Our target is 6-carboxy-5,6,7,8-tetrahydropterin synthase, from Cellvibrionales, and its sequence reads: MHTVELYKEFRFDAAHFLPHAPDGHPNKRMHGHSFRVSVFMRGAPNAETGLLQDLQEVNEAIAKVHDLLDHNTLNEIAGLEVPTLENLSIFIFNALADALPTLYKVGVHRDSLHEGCEYVGRAA

The binder is a nanobody, and the starting design reads: QVQLVESGGGLVRTGGSLRLSCAASGSFLSGAFVKWYRQAPGLQREWIATILVNNIAMYASSVEGRFTGSRENEETVYLYLNNLEPEDTAVYYCEVWDILENERYWGQGTQVTVSS

Predicted starting complex, target first:
Amino acid sequence: MHTVELYKEFRFDAAHFLPHAPDGHPNKRMHGHSFRVSVFMRGAPNAETGLLQDLQEVNEAIAKVHDLLDHNTLNEIAGLEVPTLENLSIFIFNALADALPTLYKVGVHRDSLHEGCEYVGRAA
Amino acid sequence: QVQLVESGGGLVRTGGSLRLSCAASGSFLSGAFVKWYRQAPGLQREWIATILVNNIAMYASSVEGRFTGSRENEETVYLYLNNLEPEDTAVYYCEVWDILENERYWGQGTQVTVSS
Repeated sequence: MHTVELYKEFRFDAAHFLPHAPDGHPNKRMHGHSFRVSVFMRGAPNAETGLLQDLQEVNEAIAKVHDLLDHNTLNEIAGLEVPTLENLSIFIFNALADALPTLYKVGVHRDSLHEGCEYVGRAA
Repeated sequence: QVQLVESGGGLVRTGGSLRLSCAASGSFLSGAFVKWYRQAPGLQREWIATILVNNIAMYASSVEGRFTGSRENEETVYLYLNNLEPEDTAVYYCEVWDILENERYWGQGTQVTVSS
């Protein structure tokens, strides 16, 4: 039996600020980023179908999270009042986790800044 | 302390409809995902729906097209159950997850019984 890692990525653009940054710090001001989100599923493919997870189901779940986040101010989304990379990765994982039972990890990246966070929400 | 109360269950015939509610005090539900699960006797709990912020919702394939979740207000979320079948018989639970505090809350459940 083989274990595979299946993935899908999406991007969204949003504004945010970090409310706990020091006064005068650039992060305390509202600013925008493009985010790249990586969604990772892990497990053994079904022996009869050869599939770990139907990618159409993945796309449908991702589209709903994209609609929530894209072109919004993250701080105004309930649950993201402190929209760090860490909190955003956890938020997205929990939004997808039940619809995607093979989901094990979500990564959120700001590629223009060469930084990101990966949240492992299930054991491999 | 937040208290969750599910209600709206009952006995209904095949093909019938029910409206379940998940109620909490204050504006607690506006800041959290509301998830619906069900558990039939002798079976594990089954996820059936997640209602994200702003009424965006996801559904298990077993109920998609028949069940609809929506936020009524800051204190109440509904799950509309339509075209019910005997296999939908279960205790239905709502779960609320406060992401920032990492706290999960469950109600005591509401029984749905679908007769032939």

Nothing here has been measured: the structures and the outcomes alike are computed predictions, so whether any of these designs really binds is unknown. Residues are numbered straight along each chain, not by an antibody scheme.

We begin with three swaps at once: V53F and M58E in CDR2, and W97S in CDR3. Benchmarked against the running best, here the starting design, this variant is predicted to rank far lower for binding. In the template, the binder's V53 sits against the target's L68 and A78, M58 covers A61, K64 and A99, and W97 lies on I90 and N94. With the swaps, the model finds no reliable placement. Perhaps the patch misses the greasy surface of M58 and W97, but the three swaps can't be separated. The template stays.

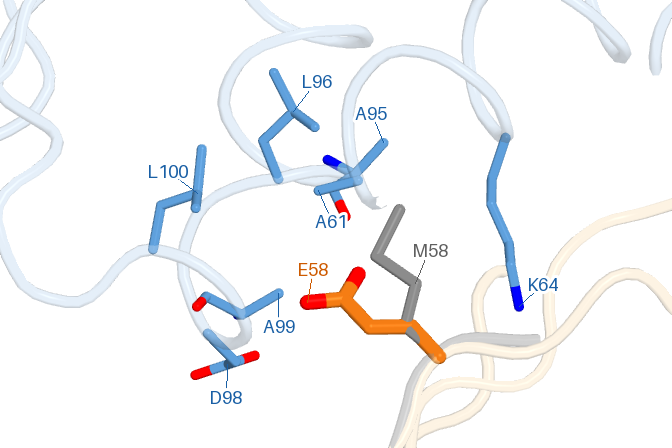
M58E laid onto the earlier design's pose, near target residues A61, K64 and A99, with the old side chain gray, the new one orange and the target's residues blue. In every panel, a dashed line is a polar contact in that particular model; the description keeps to bonds found in a majority of the models.

Next, a single swap in CDR3: L100S. Owing to L100S, the complex is predicted to strengthen. The old leucine only grazes the target's G79 and E81, and the new serine makes no lasting contact. Meanwhile the binder's E64 comes close to the target's E60, two negative charges that should repel. So the contacts don't explain the gain. They show only that little is lost with this leucine. The template now carries S100.

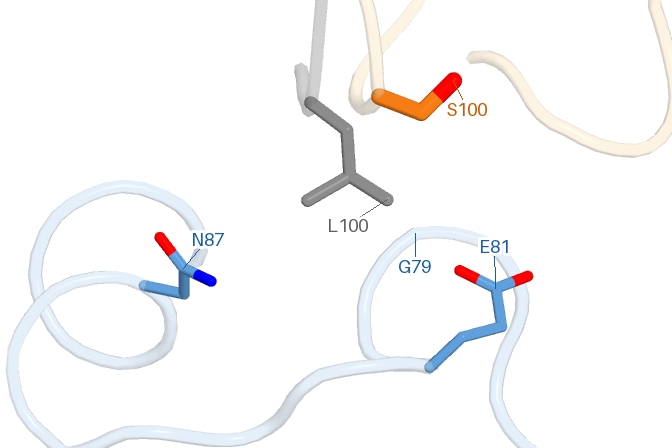
L100S, with target residues G79, E81 and N87.

Now a pair: F33L in CDR1 with V53P in CDR2. Computed F33L and V53P versus the running best; predicted outcome, positive for binding. F33 touches the target's F91, N94 and A95, while L33 keeps only A95. P53 holds L68 and exchanges A78 for I77 and F91. Nearby, L52 moves from A95 to K64, I99 adds I90, and the E64–E60 clash disappears. A plausible reading is that the smaller leucine lets its neighbours settle better, though the pair shares the credit. Both swaps enter the template.

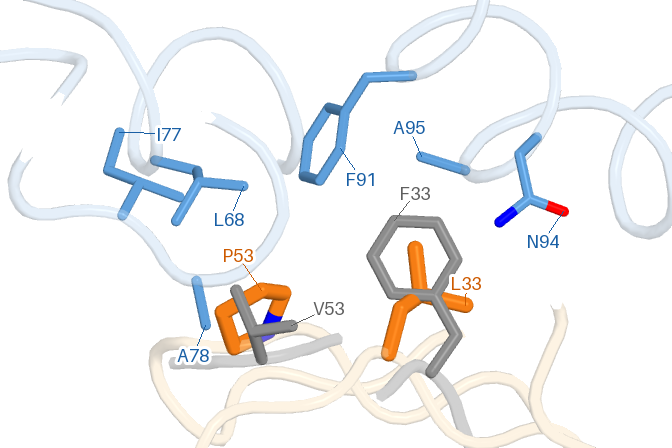
V53P and F33L, with target residues L68, I77, F91, N94 and A95.

On that template we try L33F, N54G and I56T. Predicted affinity after these swaps stands below that of the running best. F33 regains F91 and N94 alongside A95. G54, with no side chain to offer, lets go of L68, while T56 stays on K64. T50 gains a hydrogen bond to D98 and M58 reaches A95, but K35 loses its bond to the backbone of N94, Y37 loses its bond to D98, and L52 slides from K64 back to A95. The bulkier ring may be what shifts L52. The template is unchanged.

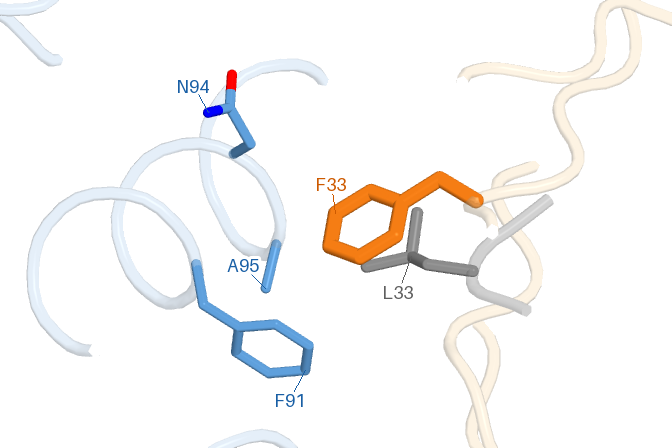
L33F, with target residues F91, N94 and A95.

The following variant pairs T50L in CDR2 with I99L in CDR3. Benchmarked against the running best, it is predicted to rank lower for binding. T50 has only glancing contact with A95 and D98, whereas L50 sits firmly on A95. I99 lies on I90 and F91. L99 keeps I90, drops F91, and picks up G79 and N87. P53 also loses I77. Since all of these side chains except threonine are greasy, shape probably matters here as well as greasiness. We keep the template.

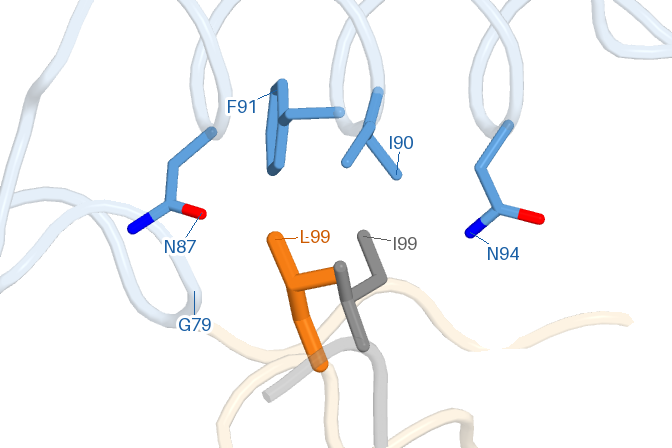
I99L, with target residues G79, N87, I90 and F91.

Here come A32F in CDR1, M58E in CDR2 and W97H in CDR3. Owing to these swaps, the complex is predicted to weaken badly. A32 merely skims A78. M58 rests on A61 and K64, and W97 on I90 and N94. None of the replacements gets a dependable placement. An acid at 58 could in principle attract K64, but it gives up methionine's greasy surface, which may cost more. Again, no single swap can be blamed, and the template holds.

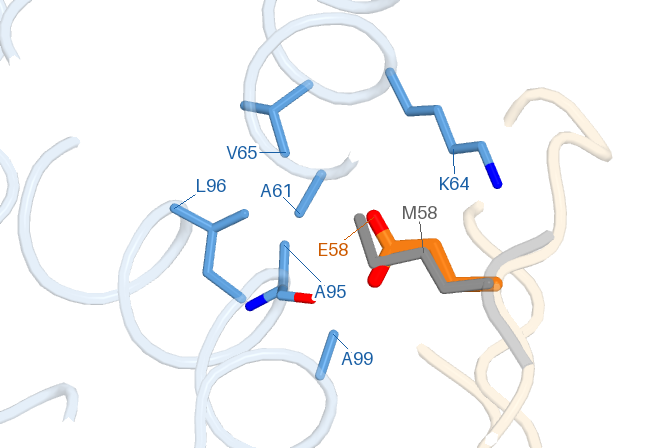
M58E laid onto the earlier design's pose, with target residues A61, K64 and A99.

G31Y in CDR1 now joins M58Y in CDR2. Computed G31Y and M58Y versus the running best; predicted outcome, flat for binding. Y31 does no more than G31 did, a light brush with A78. Y58 does plenty: it keeps A61 and K64, adds L96 and A99, and hydrogen-bonds to the backbone of A61 and V65. But Y37 loses its bond to D98, which may offset part of that gain. Level isn't better, so the template stays.

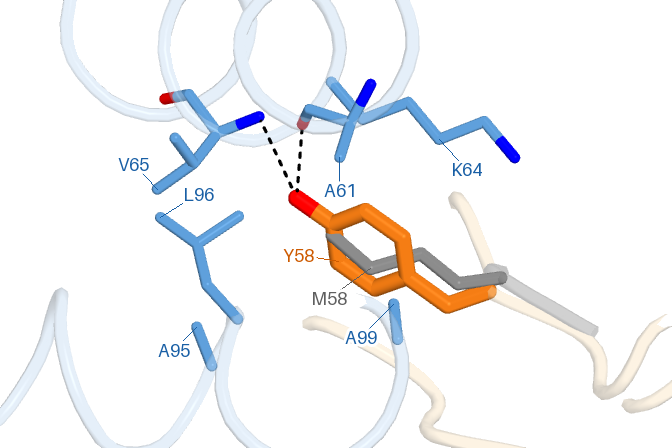
M58Y, with target residues A61, K64, V65, L96 and A99.

Our next variant takes L33V, L52Q and P53I together. Predicted affinity after these swaps stands far below that of the running best. In the template, L33 meets A95, L52 lies along K64, and P53 covers L68, I77 and F91. Afterwards the model can't place the complex with confidence. Valine and isoleucine are still greasy, so Q52, the one polar newcomer, is a fair suspect, but only a suspect. The template stands.

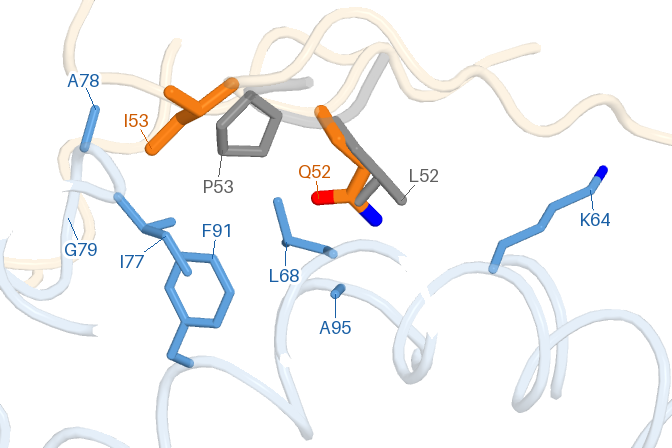
P53I and L52Q laid onto the earlier design's pose, with target residues K64, L68, I77, F91 and A95.

Staying in CDR2, we swap T50V and I56A. Benchmarked against the running best, this variant is predicted to rank equally for binding. V50 is about as small as threonine and keeps a faint touch on A95, without D98. A56 is too short to hold K64, and that contact goes. Apparently the interface can spare what I56 gives to K64, at least in this pairing. The template remains as it was.

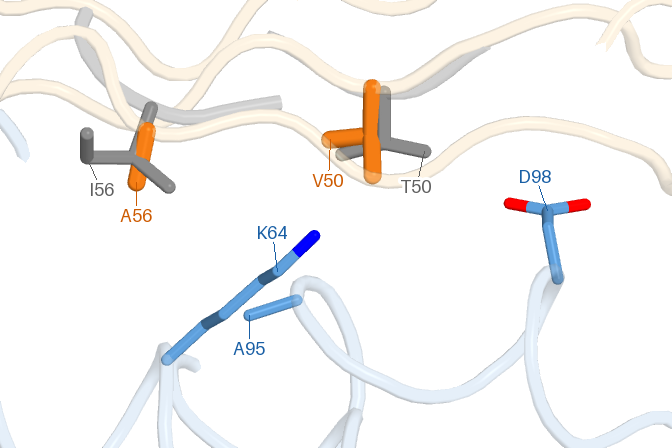
I56A and T50V, with target residues K64, A95 and D98.

In CDR1, consider L33Y with K35R. Owing to L33Y and K35R, the complex is predicted to weaken sharply. K35 is busy in the template: a salt bridge with D98, and hydrogen bonds to N94's side chain and backbone. R35 keeps the positive charge, yet no trustworthy placement emerges. Charge alone may not be enough, though Y33, larger and more polar than leucine, may equally be at fault. No change to the template.

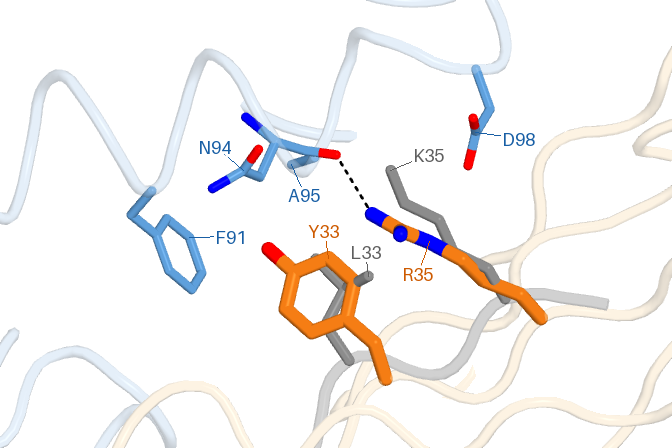
K35R and L33Y, with target residues F91, N94, A95 and D98.

Another trio: L33F, M58I and I99L. Computed against the running best, the predicted outcome is negative for binding. F33 again spreads over F91, N94 and A95. I58 keeps M58's contacts with A61 and K64, so little changes there. L99 trades I90 for N94 and keeps F91. L52 leaves K64 for L68 and A95, I56 gains L68, K35 loses its bond to N94's backbone, and Y37 loses D98. As before, the larger ring at 33 may be disturbing its neighbours. The template carries on.

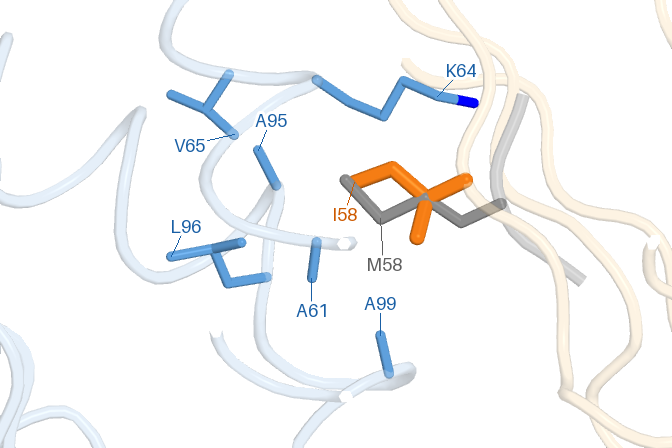
M58I, with target residues A61, K64, V65 and A99.

Now L33I and T50R. Predicted affinity after L33I and T50R stands far below that of the running best. L33 sits on A95, and T50 lightly meets A95 and D98. Neither replacement finds a settled position. An arginine near D98 sounds attractive on charge, but it is far larger than threonine, and size may be the trouble. I33 shares the blame until tested alone. The template is kept.

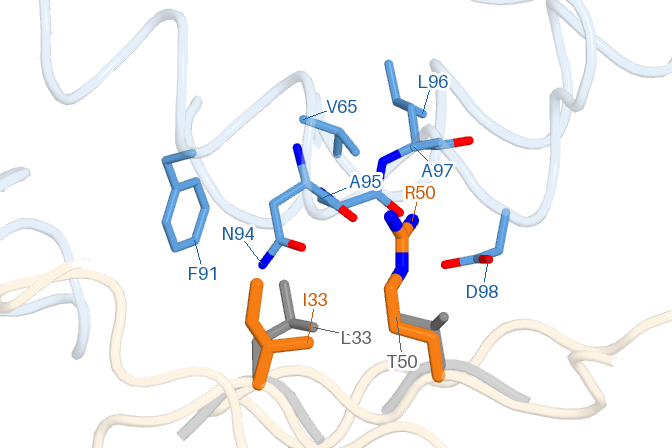
L33I and T50R laid onto the earlier design's pose, with target residues N94, A95 and D98.

Back in CDR2, the swaps are N54S and I56T. Benchmarked against the running best, the variant is predicted to rank equally for binding. Both contacts thin out: S54 just reaches L68, and T56 just reaches K64. Both new side chains are smaller, which fits the lighter touch, and the prediction hardly notices. The template is still the same.

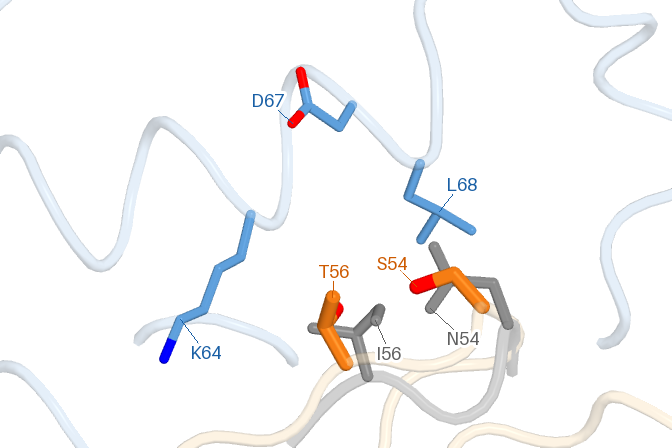
N54S and I56T, with target residues K64, D67 and L68.

This variant has one swap, K35D. Owing to K35D, the complex is predicted to weaken dramatically. K35's positive charge pairs with the negative D98, and the same side chain bonds to N94. D35 puts a negative charge in its place, so repulsion from D98 is the likely reason that no credible pose survives. With nothing else changed, the loss belongs to this swap. K35 stays in the template.

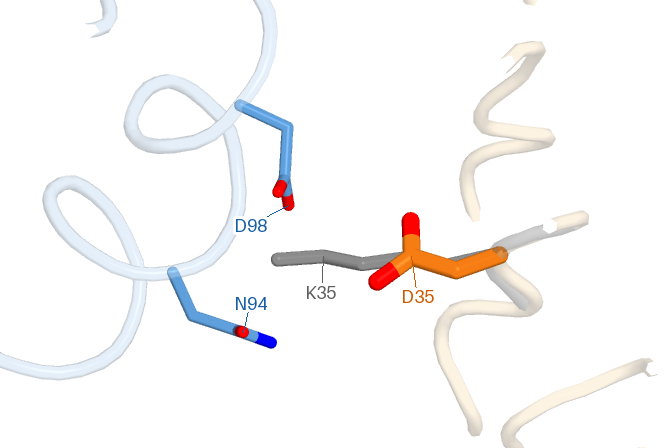
K35D laid onto the earlier design's pose, with target residues N94 and D98.

Three more together: T50R, W97V and I99V. Computed against the running best, the predicted outcome is strongly negative for binding. W97 covers I90 and N94, I99 covers I90 and F91, and T50 hovers by A95 and D98. All three lose a believable placement. Both valines are smaller than what they replace, so greasy cover over I90 probably shrinks, while R50 brings bulk and charge. The template doesn't move.

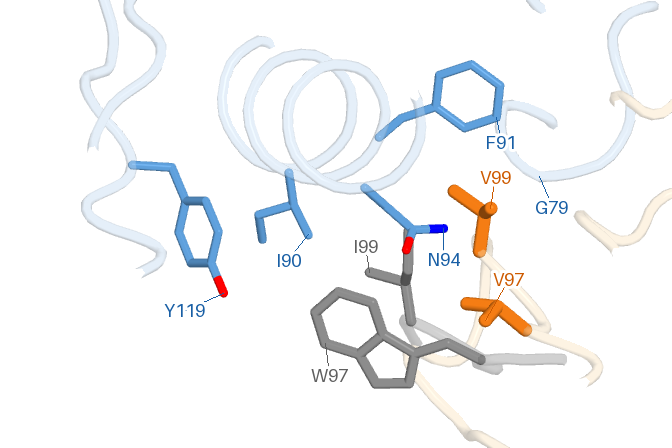
I99V and W97V laid onto the earlier design's pose, with target residues I90, F91 and N94.

Next are G31E, P53S and M58I. Predicted affinity after these swaps stands far below that of the running best. P53's contacts with L68, I77 and F91, M58's with A61 and K64, and G31's slight one with A78 all lose their reliable pose. I58 held its place in an earlier variant, so suspicion falls more on polar S53 or charged E31. The template persists.

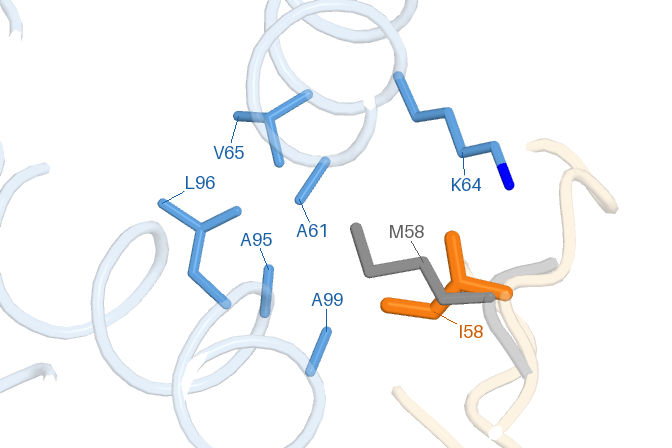
M58I laid onto the earlier design's pose, with target residues A61, K64 and A99.

L33F returns, this time with T50S. Benchmarked against the running best, the variant is predicted to rank lower for binding. F33 once more takes F91 and N94 as well as A95, and S50 keeps only a hint of D98. L52 moves from K64 to A95, I56 gains L68, and I99 loses I90. That L52 shift accompanies every return of F33, which fits the idea of a ring crowding its surroundings. The template keeps L33.

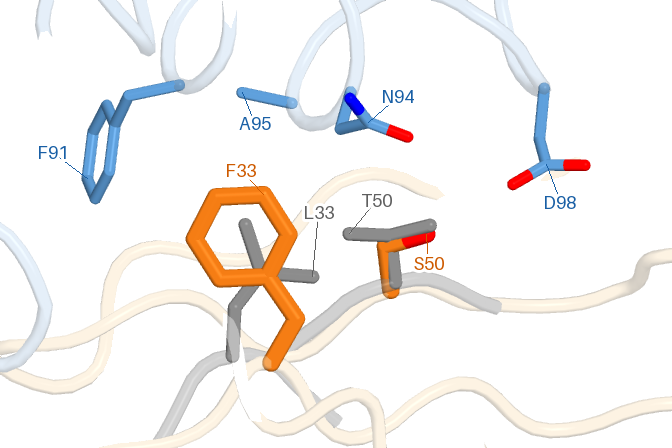
L33F and T50S, with target residues F91, N94, A95 and D98.

And now N54D, N55G and S100L. Owing to these swaps, the complex is predicted to strengthen. D54 stays against L68, as N54 did. Position 55 touches nothing before or after. L100 now lies on V82, greasy against greasy, which may help. Yet removing this leucine also helped on the earlier template, so its value seems to depend on its surroundings, and the three swaps share the credit. All three go into the template.

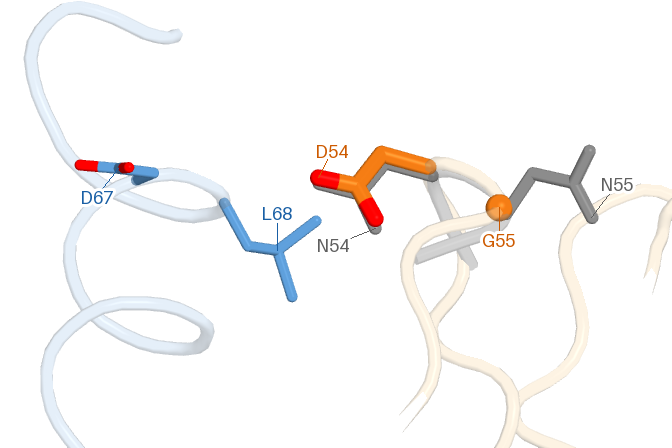
N54D and N55G, with target residues D67 and L68.

That variant is the overall best, predicted to bind far better than the starting design, from which it differs by F33L, V53P, N54D and N55G: QVQLVESGGGLVRTGGSLRLSCAASGSFLSGALVKWYRQAPGLQREWIATILPDGIAMYASSVEGRFTGSRENEETVYLYLNNLEPEDTAVYYCEVWDILENERYWGQGTQVTVSS

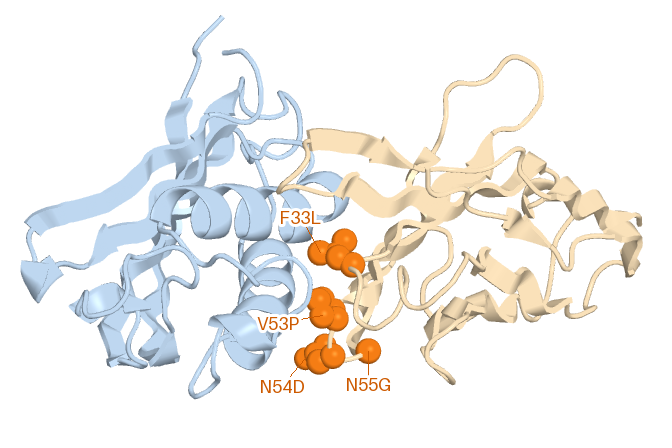
The whole final complex, target pale blue and binder pale orange, with the side chains that differ from the start as orange spheres.

So what does this target want, as far as the predictions go? They favor a lysine at 35, facing D98 and N94. Aspartate there fails on its own, and arginine fails in company. They favor broad greasy cover around it: W97 and I99 over I90, F91 and N94, and P53 over L68, I77 and F91. Every replacement tried at 97 or 99 sits in a losing variant, though never alone.

At 33, leucine against A95 looks best. Phenylalanine makes more contacts yet keeps losing, and valine, isoleucine and tyrosine all appear in heavy losses, always with partners. At 58, a greasy or aromatic side chain suits A61 and K64: tyrosine holds level, while glutamate is best avoided. Position 50 seems to want something small, and arginine looks risky. Positions 54 and 56 are forgiving of modest changes, and 100 depends on context. Above all, judge a swap by what it does to its neighbours, not just by the contacts it adds.